Minibinder variants against Escherichia coli YobA

The target was YobA, a protein from Escherichia coli. The site considered here comprised neighboring strands near the end of the chain shown and the loops beside them.

Target sequence: HAHLTHQYPAANAQVTAAPQAITLNFSEGVETGFSGAKITGPKNENIKTLPAKRNEQDQKQLIVPLADSLKPGTYTVDWHVVSVDGHKTKGHYTFSVK

Starting minibinder, 90 residues: QKEIFTLKGWPDSRFAKAIVSLAEKNGFEVEVEYLDADYLERFEQSKSQMKKLIRKLRKRGAKEDADALFRLKQHLVKIFESGEFEEPKQ

This is the structural model for those sequences.
């Protein structure tokens, strides 16, 4: 089963520059076509993302590009992944933008 | 003059690459379209399109490739029907 080992922005982090993408690193390789993240903004709004992709030089890293710049506030990331061996896992964390 | 097969919802996965390879081997030109939808809708579209390609391969007499694609489709179905996404244990 894949579990989240590292993320940018980090869980509970407060960043001053709005990120261009959310990156998620897992303990196992992931299938991009069936993996992704839902990002909820500080007003409980859905944050638009571009198609998730896998880092070609690190099959354990999922990259979720953001469609627009994030405004200040706290964001919730709900992620789900299908590992390359077919197991399905999910989780969540938050981060903030100043 | 190749027949065009459109594959929706699979922009970057090993399943999509296998489907493209089998289709091209059998004379199709594959066009891949991104489907801006949740993963369940992408799964249903992928299943439907694999079913169509299997039928076309069998009609062309490509039995072995149709069987390989059928097995791939069954594997995809197993992944999505095997249960819910679960949180990892601590």
């Amino acid at each position: 089963h894949a579990h989240l080992t590292h993320q940018y922005p980090a869980a509970n982090a407060q960043v001053t520059a709005a990120p261009q993408a959310i990156t998620l690193n897992f303990s196992e390789g992931v299938e991009t076509g069936f993996s992704g993240a839902k990002i909820t903004g500080p007003k409980n709004e859905n944050i638009k993302t571009l198609p998730a992709k896998r880092n070609e030089q690190d099959q354990k890293q999922l990259i979720v590009p953001l469609a627009d710049s994030l405004k200040p506030g706290t964001y919730t990331v709900d992620w789900h992944v299908v590992s390359v061996d077919g197991h399905k896992t999910k989780g969540h964390y938050t981060f903030s933008v100043k | 003059q190749k027949e065009i097969f459109t594959l929706k919802g699979w922009p970057d996965s090993r399943f999509a690459k296998a489907i493209v390879s089998l289709a091209e081997k059998n004379g199709f030109e594959v066009e891949v379209e991104y489907l801006d939808a949740d993963y369940l809708e992408r799964f249903e579209q992928s299943k439907s399109q694999m079913k169509k390609l299997i039928r076309k391969l069998r009609k062309r007499g490509a039995k072995e490739d149709a069987d390989a694609l059928f097995r791939l489709k069954q594997h995809l179905v197993k992944i999505f029907e095997s249960g819910e996404f679960e949180e990892p244990k601590q």

All structures and binding effects described here came from calculation, not experiment. Each round mutated the best design so far and was compared with it.

Round 1 combined R14→N in the binder's first helix with Y34→E in a loop. The starting design had no reliable placement on YobA, so its contacts were unknown. The pair was predicted to be neutral and was not kept. N14 hydrogen-bonded to target E31 and R54, while E34 grazed target P51, but these contacts brought no net advantage.

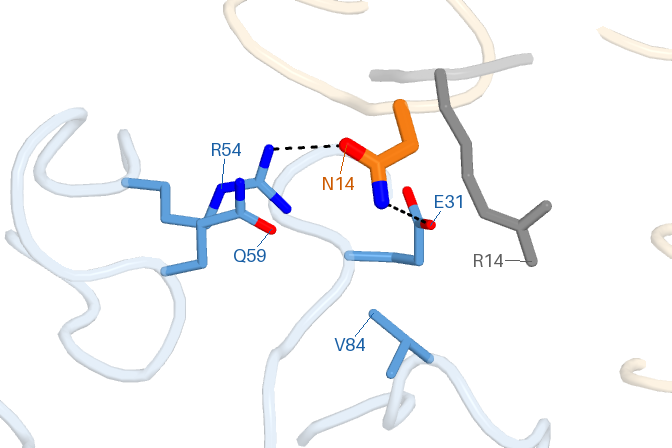
R14→N near target E31, R54, Q59 and V84, with the old side chain gray, the new one orange and target residues blue. Dashes in these pictures mark polar contacts in a single prediction; the text follows the consensus of the predictions, so the two can differ.

Round 2 tried F80→Y in the binder's third helix, where the old contacts were likewise unknown. It came out about level in the prediction and was dropped. The added hydroxyl left the placement uncertain.

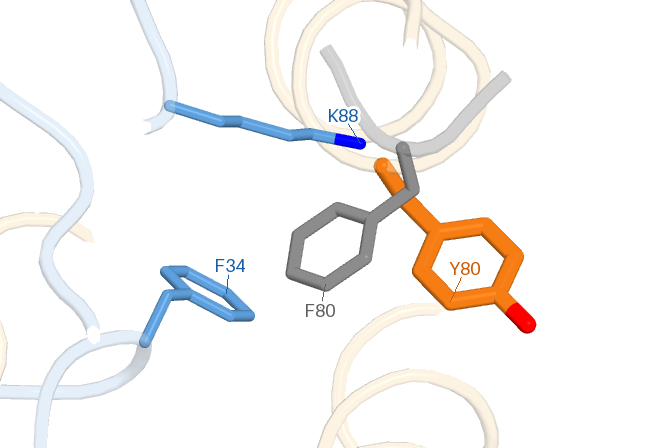
F80→Y with target F34 and K88.

In round 3, L40→E put a charge in the second helix, replacing a leucine with no assignable partner. The computed effect was negligible, and L40 stayed. No dependable binding arrangement emerged.

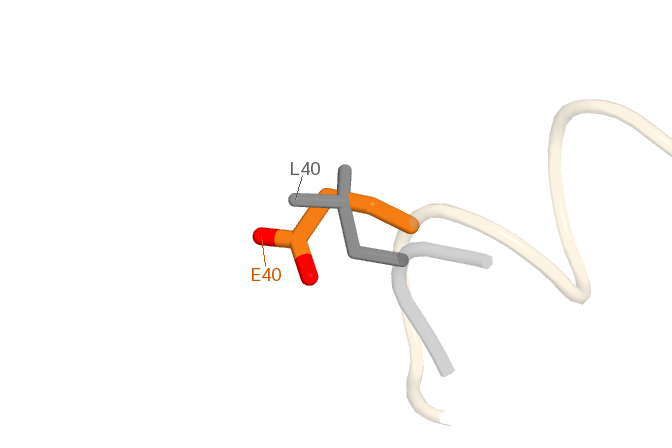
L40→E, with no target residue near enough to draw.

Round 4 made D12→L in the loop before the first helix, again without known contacts. The calculation had no preference, so D12 remained. The leucine only brushed target T32 and K53, probably burying little of its nonpolar surface.

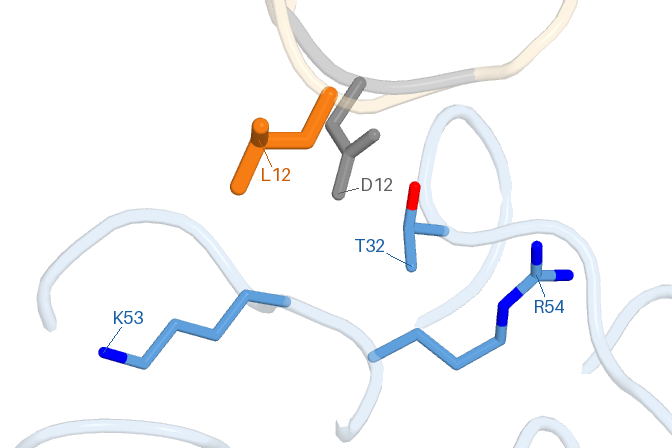
D12→L with target T32, K53 and R54.

Round 5 placed W10→I in the same loop, where the tryptophan's partners were unresolved. The mutation was disfavored by the calculation and discarded. Neither version could be placed reliably, leaving no structural explanation.

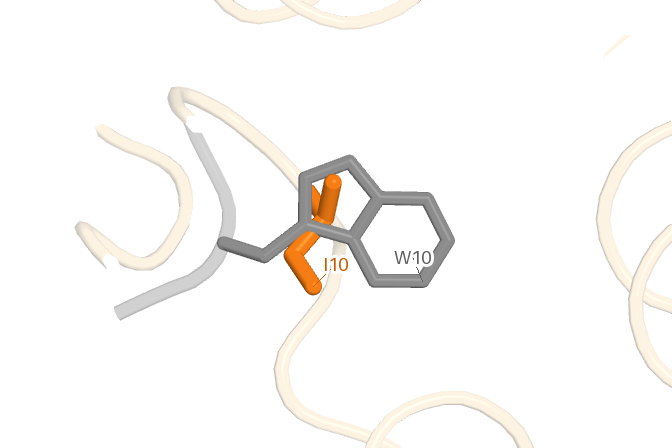
W10→I, with the old binder overlaid on the new pose and no target residue in range.

Round 6 replaced that tryptophan with a small amide, W10→N. This came out far ahead in the prediction and became the best design so far. The binder now had a defined placement, with N10 hydrogen-bonded to the backbone of target A52. A compact, neutral hydrogen-bonding group probably suited this exposed loop backbone.

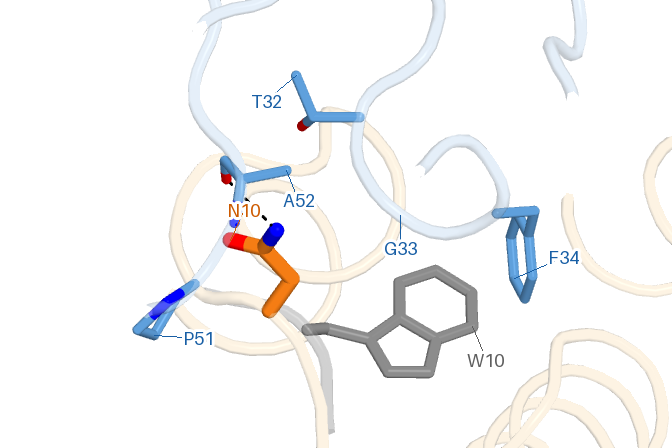
W10→N with target T32, G33, F34, P51 and A52.

Round 7 introduced P88→V in the binder's tail, where proline had rested against target H3, W79 and T89. The predicted effect was negative, so P88 stayed. Valine gained backbone hydrogen bonding with target K90 but lost target H3, and binder D12 and S13 lost hydrogen bonds to target T32 and E31. Proline's rigidity may have helped position the binder.

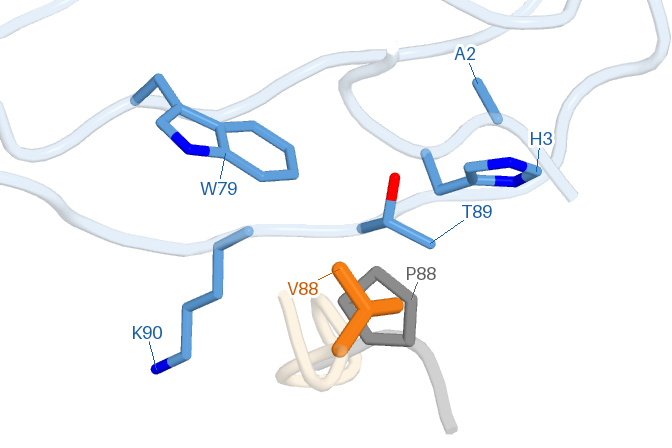
P88→V with target H3, W79, T89 and K90.

In round 8, H75→R changed a third-helix residue with no persistent target contact. It was predicted to be neutral and was set aside. R75 hydrogen-bonded to the backbone of target V84 while binder R14 lost its bond to that backbone, suggesting an even trade.

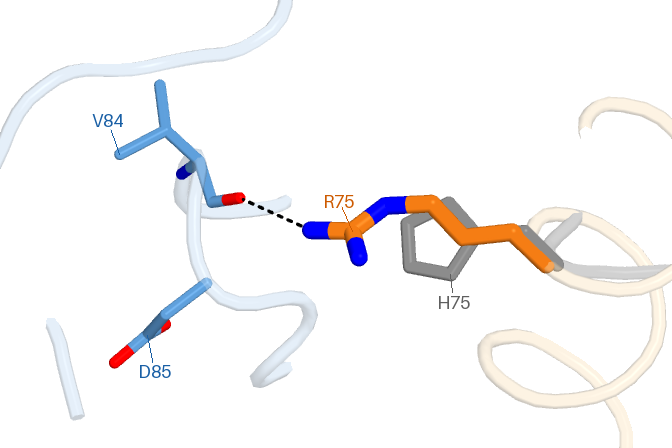
H75→R with target V84 and D85.

Round 9 tested R42→Q in the second helix. The arginine had hydrogen-bonded to the backbone of target G33 and lain against target F34. The variant came out slightly behind in the prediction and was not retained. Glutamine held neither contact, probably for lack of reach. Binder D12 also lost contacts with target T32, though new ones from binder N10 may have partly compensated.

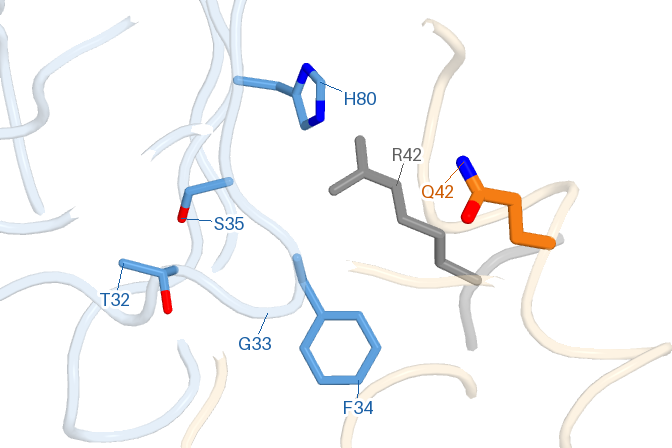
R42→Q with target T32, G33, F34, S35 and H80.

Round 10 paired R14→D with E64→K in the third helix. R14 had formed a salt bridge and a backbone hydrogen bond with target E31 and bonded to the backbone of target V84, while E64 had no lasting contact. The pair was computed to be favorable, and both were carried forward. D14 kept the backbone bond to target E31, despite their like charges, and formed a salt bridge with target R54. K64 found no steady partner. The new bridge was a plausible cause, but neither mutation was tested alone.

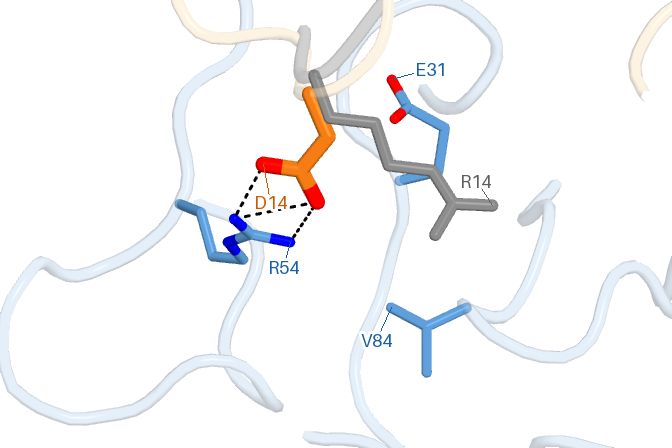
R14→D with target E31, R54 and V84.

Round 11 made F85→L and E86→W in the tail. F85 had nestled among target H80, V81, V82, K88, T89 and K90, and the backbone of E86 had paired with that of target K88 and K90. The calculation strongly disfavored the combination, which was dropped. The binder no longer had a reliable placement. Losing the broadly engaged phenyl ring may have mattered, though its effect could not be separated from the tryptophan's.

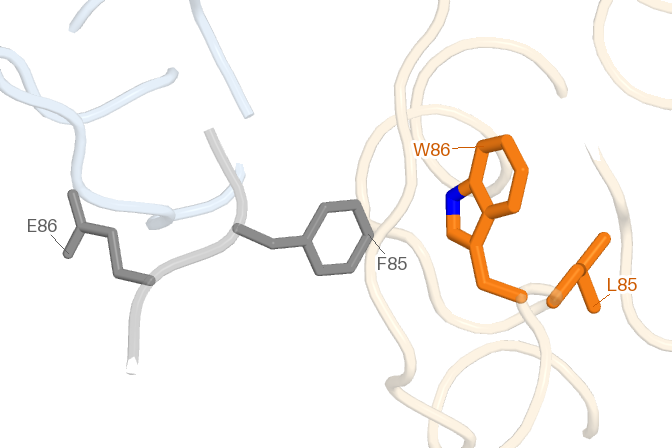
F85→L and E86→W, with the old binder overlaid on the new pose and no target residue in range.

Round 12 tried E86→Y alone, where glutamate had contributed only that backbone pairing. The predicted effect was slightly positive, and the mutation was kept. Tyrosine preserved the pairing and leaned against target H1. Binder E87 gained contacts with target G91 and H92, while binder P88 left target H3 and W79, an exchange that may explain the small margin.

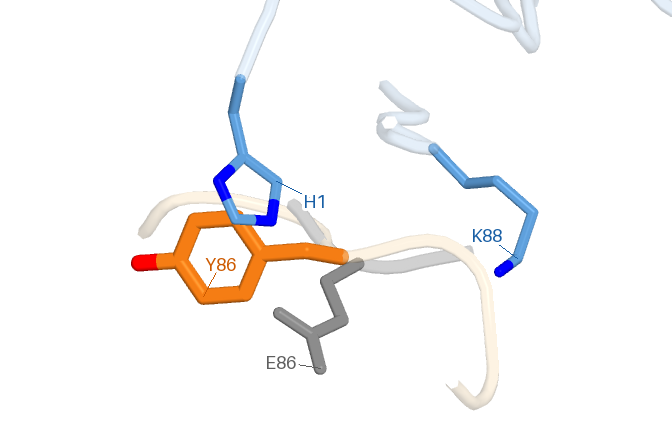
E86→Y with target H1 and K88.

In round 13, R42→H replaced the arginine that still touched target G33 and F34. It was predicted to be strongly deleterious, so R42 remained. Like glutamine, histidine made no stable target contact, and binder D12 again lost its hold on target T32. Reach seemed important, although the contacts did not explain why histidine fared so much worse.

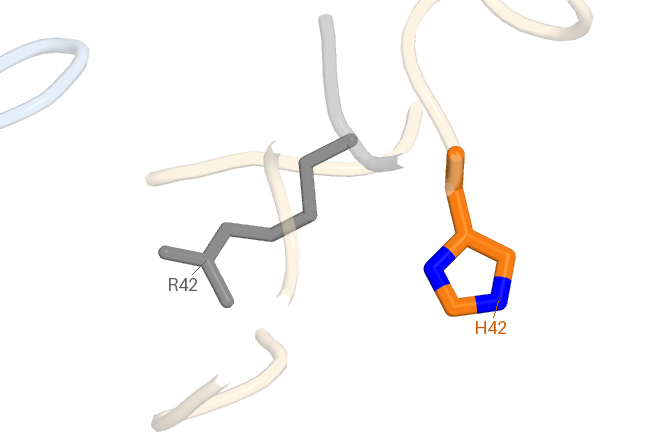
R42→H, with the old binder overlaid on the new pose and no target residue in range.

Round 14 combined N10→W with E87→L in the tail. N10 had hydrogen-bonded to the backbones of target T32 and A52, while E87 had lain along target K90 and G91 and bonded to target H92. The pair came out far behind in the prediction and was discarded. W10 instead bonded to the backbone of target G33 and touched target P51, L87 retained only target K90, and binder D12 lost bonds to target T32 and R54. Round 6 suggested that tryptophan contributed, but either mutation could have been costly.

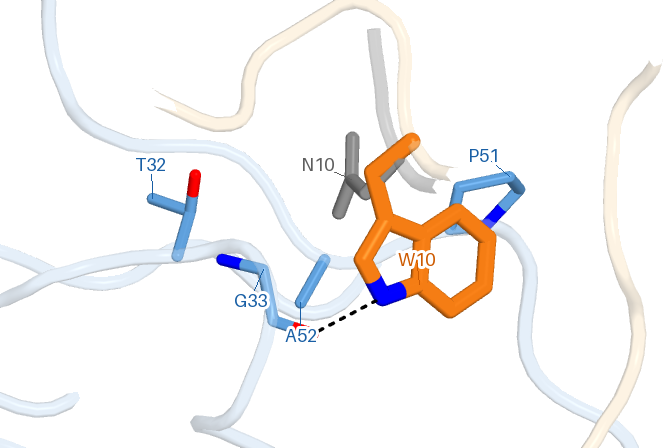
N10→W with target T32, G33, P51 and A52.

Round 15 introduced G83→N just after the third helix, where the glycine backbone had hydrogen-bonded to target K88. The prediction was essentially unchanged, and G83 stayed. Asparagine only skimmed that lysine, but the backbone of binder S82 picked up a bond to it, possibly offsetting the loss.

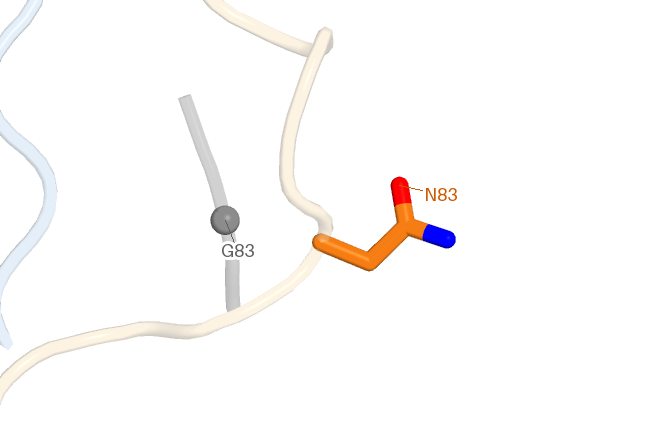
G83→N, with the old binder overlaid on the new pose and no target residue in range.

Round 16 made N10→E, replacing the amide bonded to target T32 and A52. This was computed to be highly unfavorable and was not kept. Glutamate merely rested on target G33, and binder D12 lost its contacts with target T32. The longer, charged side chain, unable to donate hydrogen bonds, probably matched the backbone carbonyls poorly.

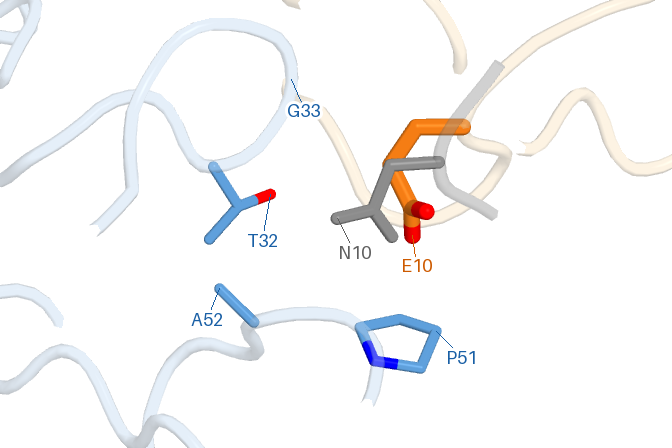
N10→E with target T32, G33, P51 and A52.

In round 17, E87→D shortened the side chain that had contacted target K90, G91 and H92. The predicted effect was strongly negative, so E87 remained. The variant could not be placed reliably. Since the charge was unchanged, glutamate's length may have been what mattered.

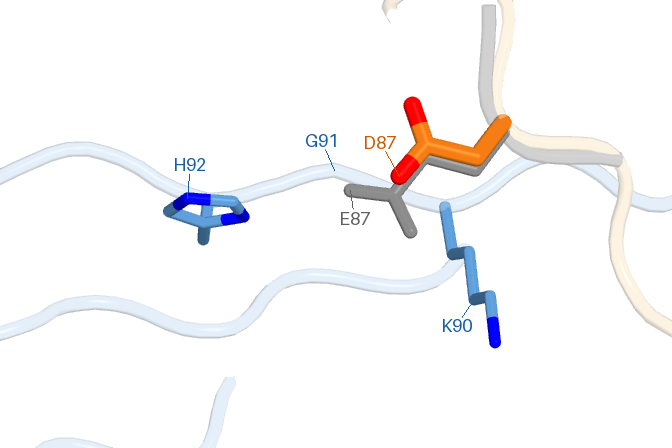
E87→D with target K90, G91 and H92.

The best design overall was that of round 12, carrying W10→N, R14→D, E64→K and E86→Y. It came out far ahead of the start in the prediction, with moderate confidence in its modelled interface.

Final sequence: QKEIFTLKGNPDSDFAKAIVSLAEKNGFEVEVEYLDADYLERFEQSKSQMKKLIRKLRKRGAKKDADALFRLKQHLVKIFESGEFYEPKQ

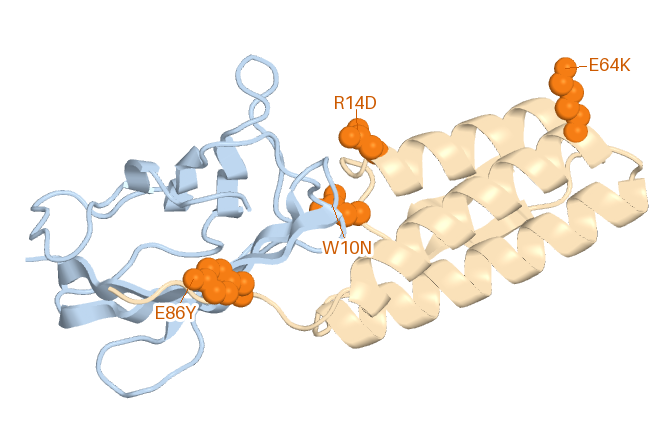
The final complex, with the target pale blue, the binder pale orange and side chains that differ from the start as orange spheres.

At YobA's loops, the predictions favored short polar binder residues: a neutral amide at position 10 for the backbone of target T32 and A52, supported by binder D12 and S13, and an aspartate at 14 facing target R54, though that was tested only alongside E64→K. Position 42 was best served by arginine, long enough to reach target G33 and F34. Binder F15, F43, L76 and F80 supplied nonpolar surface around the same target ring.

At the strands, the predictions favored a binder tail that paired its backbone with target K88 and K90, with phenylalanine at 85, tyrosine by a small margin at 86, glutamate at 87 and proline at 88. They argued against tryptophan, isoleucine or glutamate at 10, shorter side chains at 42 or 87, valine at 88, and F85→L together with E86→W.